# Fitting a nanobody to phosphoenolpyruvate–glycerone phosphotransferase

How does a binder hold a surface that mixes greasy patches with charges and hydrogen-bonding groups? Covering nonpolar side chains is favorable, but any polar group buried alongside them loses its water and needs a new partner. This site on phosphoenolpyruvate–glycerone phosphotransferase poses that problem across its helices and neighboring loops.

Target sequence: MIGIILVSHSQKITDGTKEMIEEMTGKCDQVRIISAGGTGDGRIGTNAIMIMEAIEANKDCQNIFIFCDIGSAVLSSESAVDLIEDSELLSKVEIIDAPLVEGSFAVAVKSTVTQEKEEILSELSYL

Starting nanobody: QVQLQESGGGLVQAGGSLRLSCAASGNTRSINEMGWYRQAPGKEREFVAAIDYGGRTVYADSVKGRFTISRDNAKNTVYLQMNSLKPEDTAVYYCASIDYEYWGQGTQVTVSS

This is the structural model for those sequences.
Amino acid sequence: MIGIILVSHSQKITDGTKEMIEEMTGKCDQVRIISAGGTGDGRIGTNAIMIMEAIEANKDCQNIFIFCDIGSAVLSSESAVDLIEDSELLSKVEIIDAPLVEGSFAVAVKSTVTQEKEEILSELSYL
Amino acid sequence: QVQLQESGGGLVQAGGSLRLSCAASGNTRSINEMGWYRQAPGKEREFVAAIDYGGRTVYADSVKGRFTISRDNAKNTVYLQMNSLKPEDTAVYYCASIDYEYWGQGTQVTVSS
Repeated sequence: MIGIILVSHSQKITDGTKEMIEEMTGKCDQVRIISAGGTGDGRIGTNAIMIMEAIEANKDCQNIFIFCDIGSAVLSSESAVDLIEDSELLSKVEIIDAPLVEGSFAVAVKSTVTQEKEEILSELSYL
Repeated sequence: QVQLQESGGGLVQAGGSLRLSCAASGNTRSINEMGWYRQAPGKEREFVAAIDYGGRTVYADSVKGRFTISRDNAKNTVYLQMNSLKPEDTAVYYCASIDYEYWGQGTQVTVSS
């Protein structure tokens, strides 16, 4: 299973991105998508504790890919990774340098047909 | 700009308790998550606990069940209740924003055997 975590200052952005991806892929056992944008209470901002909880919720995944929309979302995601003590879980987590919507869509779709990390991430070369 | 000020440190015997406070002043709207970090002599700083504005918490494994983080949003203050203290809890405790942008000056906690 491949875990995808969506991070933005807006929960609406990450909720909409997840909805769009799941419409294309359907709910399947190969991909788990977590919307982790916003502060957790409807305000604009980020929440590193929410992102950390999303990482932990994907602990059974073989790889966990984090997509961010802007630089301060990247900083919050890095703070969340710093909170993880489990080295096995940490080895699975990557913050992906790709556009939030296009990158997460490409990775999610590819993850429905392969679970090989290098094959999945090769989709980002077309962006 | 935000200023963080810790208080409540001191000397305590093993098995005892302390309560740390972190008062935030300035433009505190820029901080959602606040936490406690600690640094023992000769060691790297390590994470202790964090709390967001809505009350979500996370704890380092070494303090789970012994420490409790809480906050009073009206006072812009975060608390760390430390129970069942051990000599290995001896450190300077820092209040900080979770993105490391803002740090307090630190308060010393010394746990004697």

Residues are numbered sequentially along each chain, not by an antibody scheme. Nothing here is measured: every structure and outcome is a computer prediction. Each trial alters the current lead, the best design so far, and is judged against it.

## Trial 1: I98F

Problem: Ile98, in the binder's CDR3 loop, rests against target Ala48 and Leu83, and its backbone hydrogen-bonds to Ser79. Evaluate I98F: is the predicted binding better, worse or equivalent?

Solution: Worse, so the starting design stays. Phe98 keeps those contacts and adds packing against Ser79, while binder Asn32 gains a hydrogen bond to the backbone of target Thr39. The contacts do not explain the decline.

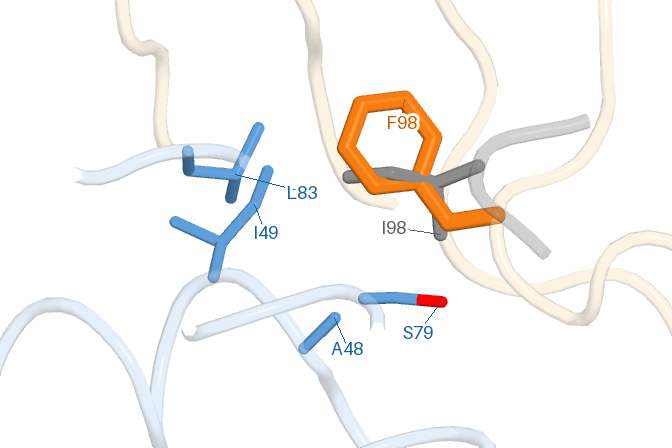
I98F beside target Ala48, Ile49, Ser79 and Leu83, with the old side chain gray, the new one orange and target residues blue. In every panel, a dashed line is a polar contact in that particular model; the discussion ignores those that don't recur across predictions.

## Trial 2: E33V

Problem: Glu33 in CDR1 lies against target Asn47 and Ile49 and hydrogen-bonds to the backbone of Ala48. Is the E33V variant predicted to be the better binder?

Solution: Yes, and it becomes the current lead. Valine gives up the hydrogen bond but keeps the packing, probably sparing the cost of burying a charge beside Ile49. Elsewhere, binder Ile31, Asn32 and Asp99 gain hydrogen bonds to target Arg43, Thr39 and Thr46, respectively. Binder Ile98 loses its packing, and Tyr100 its bond to target Asp82.

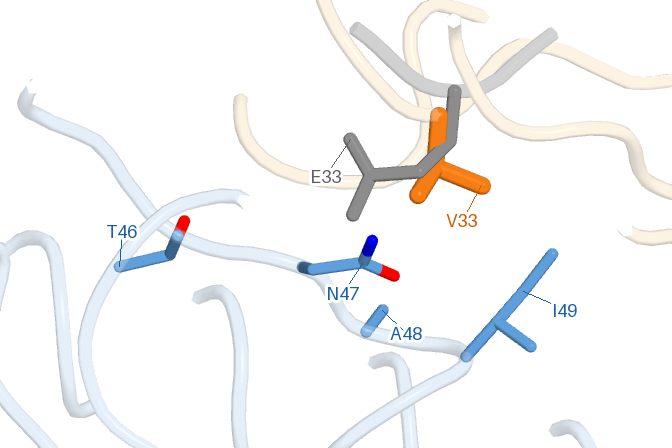
E33V with target Thr46, Asn47, Ala48 and Ile49.

## Trial 3: V33G

Problem: The binder's new Val33 nestles against target Asn47 and Ile49. Would the V33G variant be expected to bind less well than the current lead?

Solution: Yes, far less well, so valine stays. Glycine makes no lasting contact with the target. Having no side chain, it probably leaves a gap and may also loosen the loop.

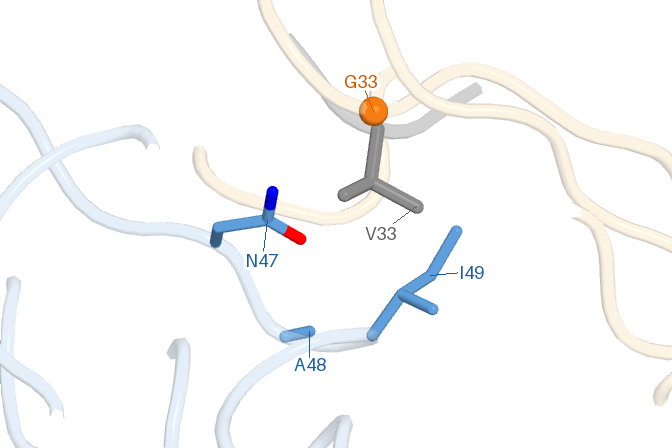
V33G with target Asn47, Ala48 and Ile49.

## Trial 4: S30I

Problem: Ser30 in CDR1 only grazes target Arg43. Evaluate S30I: should we expect stronger, weaker or equivalent binding?

Solution: About equivalent in the prediction, and serine is retained. Ile30 finds no steady partner, which suggests that this position is too peripheral for extra nonpolar surface to help.

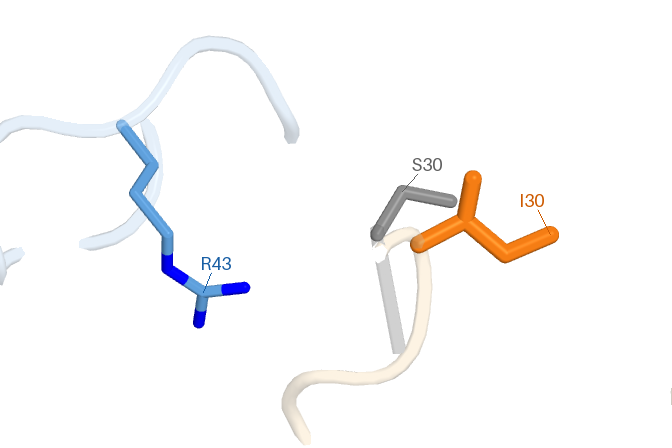
S30I near target Arg43.

## Trial 5: E101R

Problem: Glu101 in CDR3 sits close to target Glu78, another negative charge. Is E101R predicted to improve binding?

Solution: Yes, and this variant takes over as the current lead. Arg101 lies along target Leu75 and Glu78, hydrogen-bonds to Ser79 and forms a salt bridge with Asp82. The likely gain is that repulsion becomes attraction, with a side chain long enough to pack on the helix as well.

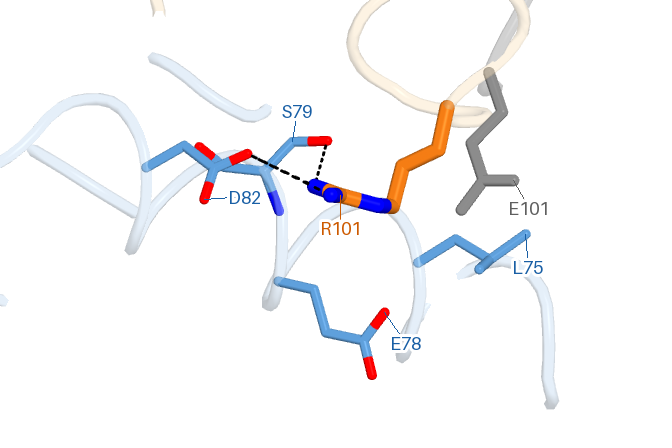
E101R with target Leu75, Glu78, Ser79 and Asp82.

## Trial 6: D99F

Problem: Asp99 in CDR3 hydrogen-bonds to target Thr46 and Ser76 and to the backbone of Ala48; its own backbone also pairs with that of Ser76. Would D99F be expected to weaken binding?

Solution: Yes, severely, and it is dropped. The variant cannot be placed on the target with confidence. A bulky ring probably does not fit the polar niche that aspartate occupies.

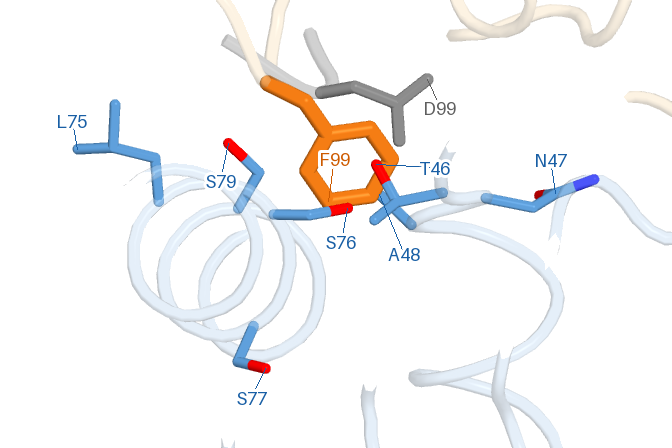
D99F, laid onto the earlier design's pose, with target Thr46, Asn47, Ala48, Leu75, Ser76, Ser77 and Ser79.

## Trial 7: N32I and D99P

Problem: Asn32 in CDR1 hydrogen-bonds to the backbone of target Thr46, while binder Asp99 bonds to Thr46, Ala48 and Ser76. Evaluate N32I with D99P: better, worse or equivalent predicted binding?

Solution: Far worse, so neither is kept. The nanobody shifts, bringing Ile32 against target Leu75 and Ser79 and Pro99 against Leu75, while binder Val33 leaves target Asn47 for Leu83. Losing polar side chains that help set the pose may be the cause, but we cannot divide the blame between the substitutions.

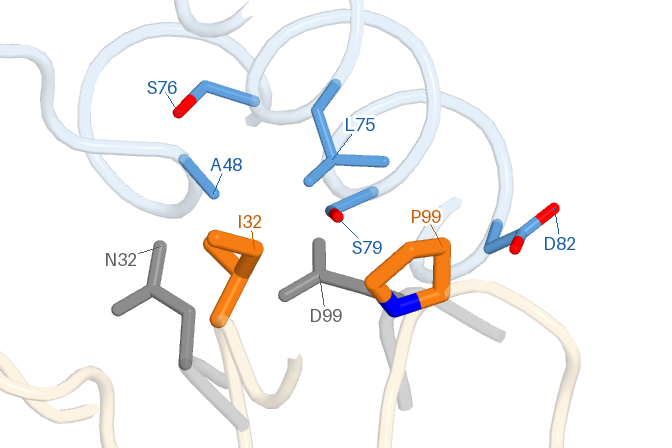
D99P and N32I, with the old binder laid onto the new pose, near target Ala48, Leu75, Ser76, Ser79 and Asp82.

## Trial 8: Y53F and I98F

Problem: Tyr53 in CDR2 leans on target Arg43, and binder Ile98 now offers just its backbone hydrogen bond to Ser79. Is the variant with Y53F and I98F predicted to be the better binder?

Solution: Yes, and both substitutions enter the current lead. Phe53 stays against Arg43, and Phe98 keeps the backbone bond while covering Ser79 and Leu83. Binder Asp99 loses its bonds to target Thr46 and Ala48.

Why does I98F fare differently than in trial 1? The ring may now restore packing that Ile98 lost after E33V. But Y53F arrives with it, so neither can claim the credit alone.

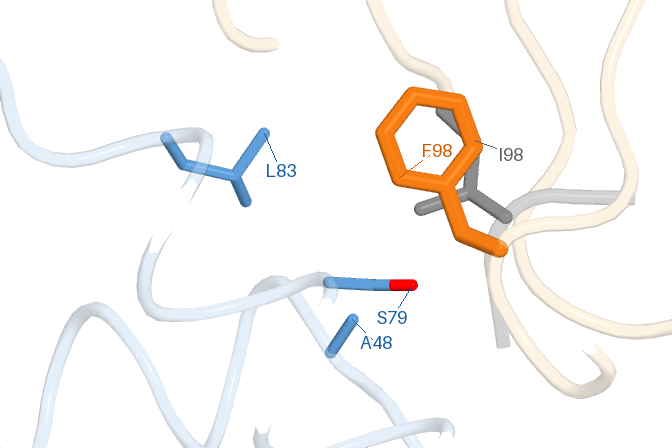
I98F with target Ala48, Ser79 and Leu83.

## Trial 9: V33F and Y100F

Problem: Binder Val33 touches target Asn47 and Ile49, and Tyr100 in CDR3 rests on Ser72. Would V33F with Y100F be expected to bind less well than the current lead?

Solution: Yes, much less well, and the pair is discarded. No reliable pose emerges. One substitution adds considerable bulk and the other removes only a hydroxyl, so crowding at position 33 is plausible, though this trial cannot separate them.

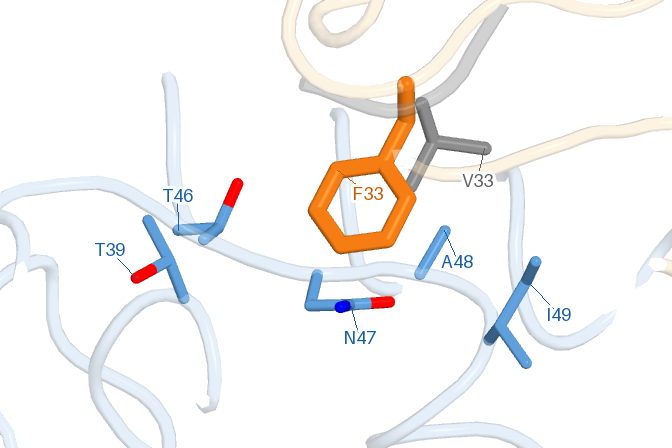
V33F, laid onto the earlier design's pose, with target Thr39, Thr46, Asn47, Ala48 and Ile49.

## Trial 10: R56T and F98S

Problem: Arg56 in CDR2 lies across target Ile49 and Glu53, forming a salt bridge with the latter. Binder Phe98 covers target Ser79 and Leu83. Evaluate R56T with F98S: does predicted binding rise, fall or hold?

Solution: It falls sharply, and the current lead stands. Thr56 scarcely reaches Ile49 and Glu53, and Ser98 keeps only the backbone bond to Ser79. Binder Tyr100 moves from target Ser72 to Ser79 and Asp82, while framework Tyr37 loses Asp82. The lost salt bridge, the lost packing or both could be responsible.

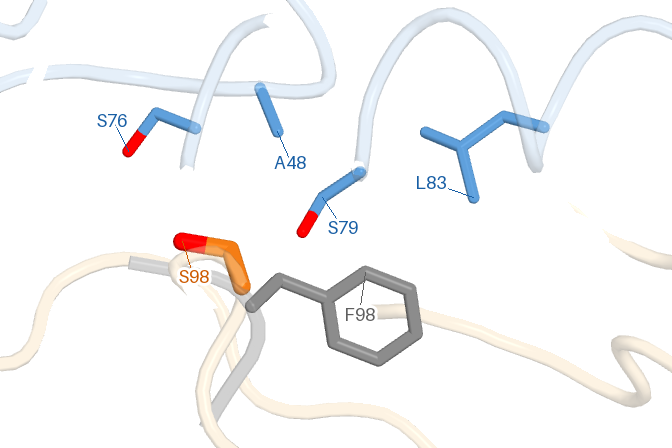
F98S with target Ala48, Ser76, Ser79 and Leu83.

## Trial 11: N32T and F53Y

Problem: Binder Asn32 touches target Thr39 and hydrogen-bonds to Arg43 and the Thr46 backbone, while binder Phe53 rests on Arg43. Is the variant with N32T and F53Y predicted to bind better?

Solution: No, comparably, so the current lead is unchanged. Thr32 preserves those contacts and also touches target Asn47, and Tyr53 stays on Arg43. Binder Arg56 slips off target Ile49. Both substitutions seem to conserve the chemistry that matters, although opposing effects could cancel.

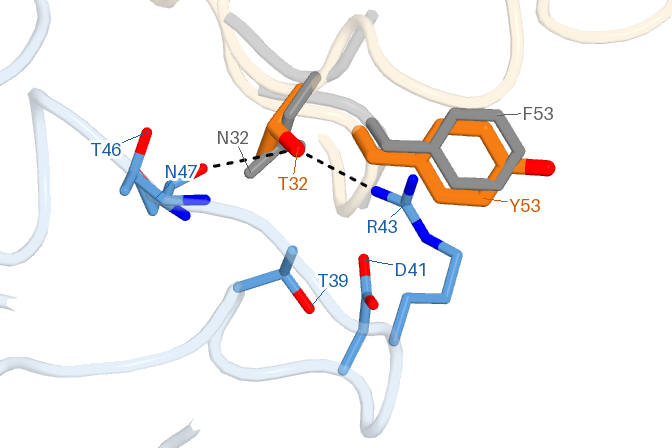
N32T and F53Y with target Thr39, Asp41, Arg43, Thr46 and Asn47.

## Trial 12: R101L

Problem: Binder Arg101 packs along target Leu75 and Glu78, hydrogen-bonds to Ser79 and now forms salt bridges with both Glu78 and Asp82. Would R101L be expected to bind less well?

Solution: Yes, so arginine stays. Leucine keeps only the Leu75 contact. Binder Asp99 regains hydrogen bonds to target Thr46, Ala48 and Ser76, but these apparently cannot replace arginine's charged and polar interactions.

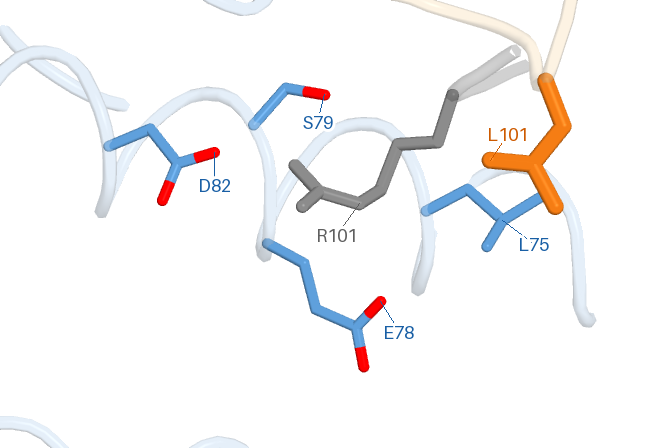
R101L with target Leu75, Glu78, Ser79 and Asp82.

## Trial 13: R101E

Problem: Binder Arg101 still pairs with target Glu78 and Asp82. Evaluate R101E, which restores the starting residue: better, worse or equivalent in the prediction?

Solution: Worse, and it is not kept. Glutamate touches only target Leu75, though binder Asp99 recovers bonds to Thr46 and Ser76. With both neutral and acidic replacements falling short, positive charge is probably what suits this acidic helix.

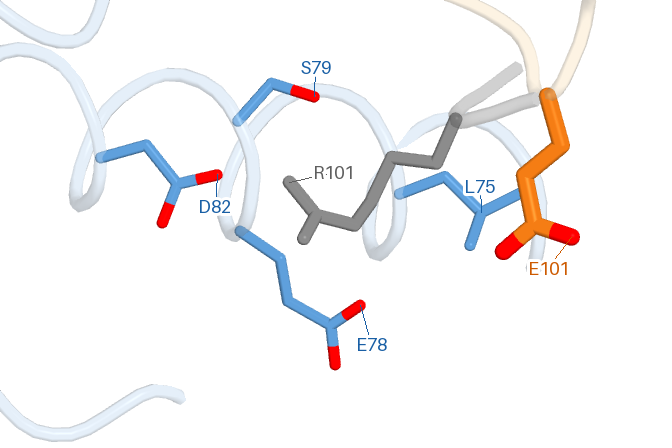
R101E with target Leu75, Glu78, Ser79 and Asp82.

## Trial 14: V33F

Problem: Binder Val33 remains against target Asn47 and Ile49. Is V33F on its own predicted to give the better binder?

Solution: No, a far worse one, again without a trustworthy pose, so valine remains. This substitution is enough to account for trial 9, leaving the effect of Y100F unknown. The space seems to need filling but to have no room for a ring.

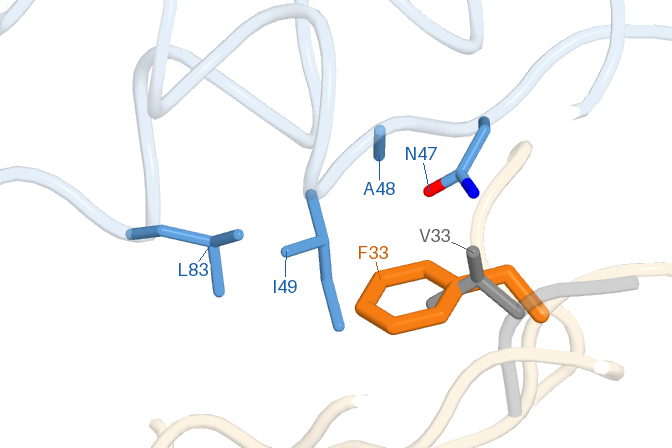
V33F with target Asn47, Ala48, Ile49 and Leu83.

## Trial 15: D52N

Problem: Asp52 in CDR2 hydrogen-bonds to target Asn47. Would the D52N variant be expected to bind less well than the current lead?

Solution: Yes, by a wide margin, and aspartate is retained. Asn52 merely brushes target Asn47 and Ile49, and binder Arg101 loses its packing against Glu78. Although the shape hardly changes, a charged carboxylate is probably a better acceptor for the Asn47 amide than a neutral group is.

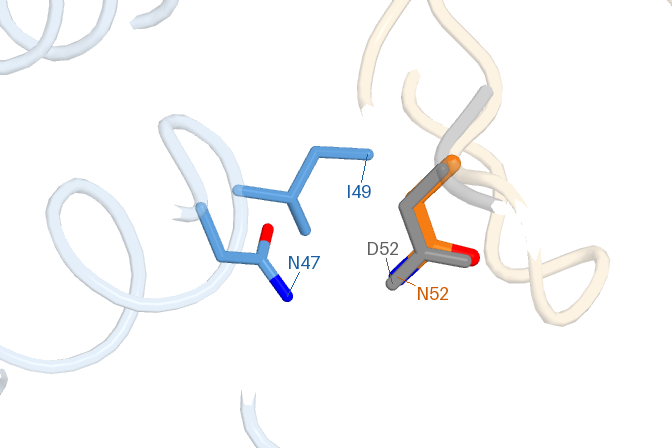
D52N with target Asn47 and Ile49.

## Trial 16: R56K

Problem: Binder Arg56 lies over target Ile49 and makes a salt bridge with Glu53. Evaluate R56K: is predicted binding better, worse or equivalent?

Solution: Roughly equivalent, so arginine stays. Lysine preserves both the packing and the salt bridge, suggesting that reach and positive charge matter more here than the shape of the charged tip.

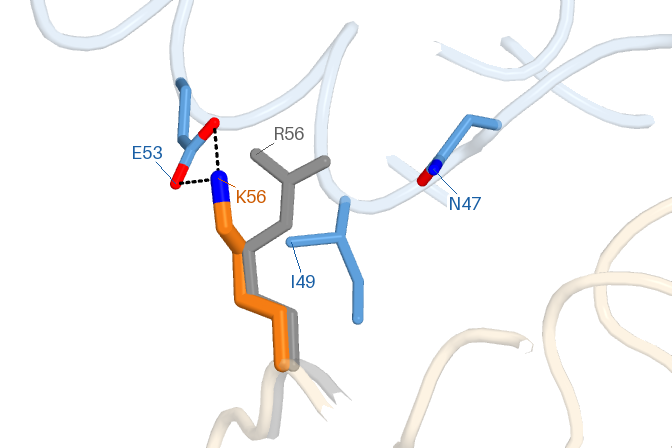
R56K with target Asn47, Ile49 and Glu53.

## What this target wants from a binder

The best design comes from trial 8 and carries E33V, Y53F, I98F and E101R. It is predicted to bind far better than the starting nanobody, with a confidently modelled interface.

Final nanobody: QVQLQESGGGLVQAGGSLRLSCAASGNTRSINVMGWYRQAPGKEREFVAAIDFGGRTVYADSVKGRFTISRDNAKNTVYLQMNSLKPEDTAVYYCASFDYRYWGQGTQVTVSS

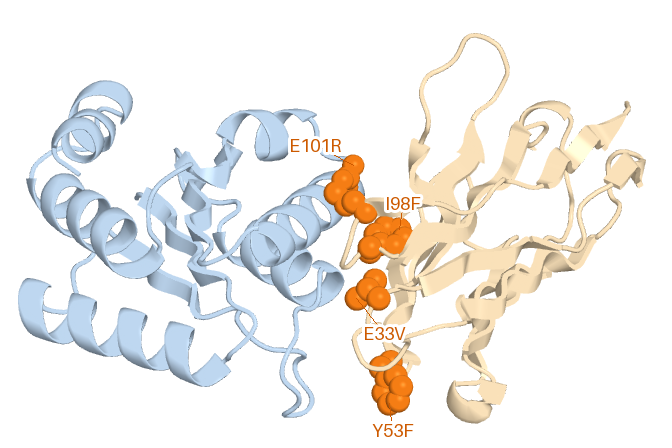
The final complex, with the target pale blue, the binder pale orange and the side chains that differ from the start as orange spheres.

The predictions favor a compact nonpolar side chain at binder position 33, against target Asn47 and Ile49, and aspartate at 52 to bond with Asn47. They favor long, positive side chains facing the target's acids: arginine at 101 for Glu78 and Asp82, and arginine or lysine at 56 for Glu53.

With less certainty, because the evidence comes from paired substitutions, they favor a small hydrogen-bonding residue at 32 and an aromatic ring at 53, both near target Arg43. Phenylalanine at 98 covers target Ser79 and Leu83 in the best design, but its value appears to depend on the rest of the binder. Supporting contacts, never tested alone, join binder Tyr37 to target Asp82, Phe47 to Leu83, Val58 to Ile49 and Met52, Asp61 to Glu85, and Tyr100 to Ser72.

The predictions argue against glycine, glutamate or phenylalanine at 33, asparagine at 52, and leucine or glutamate at 101. They also disfavor phenylalanine at 99, even though Asp99 has no steady contact in the final model. Throughout, they favor matching size and charge to the local surface over simply adding hydrophobic bulk.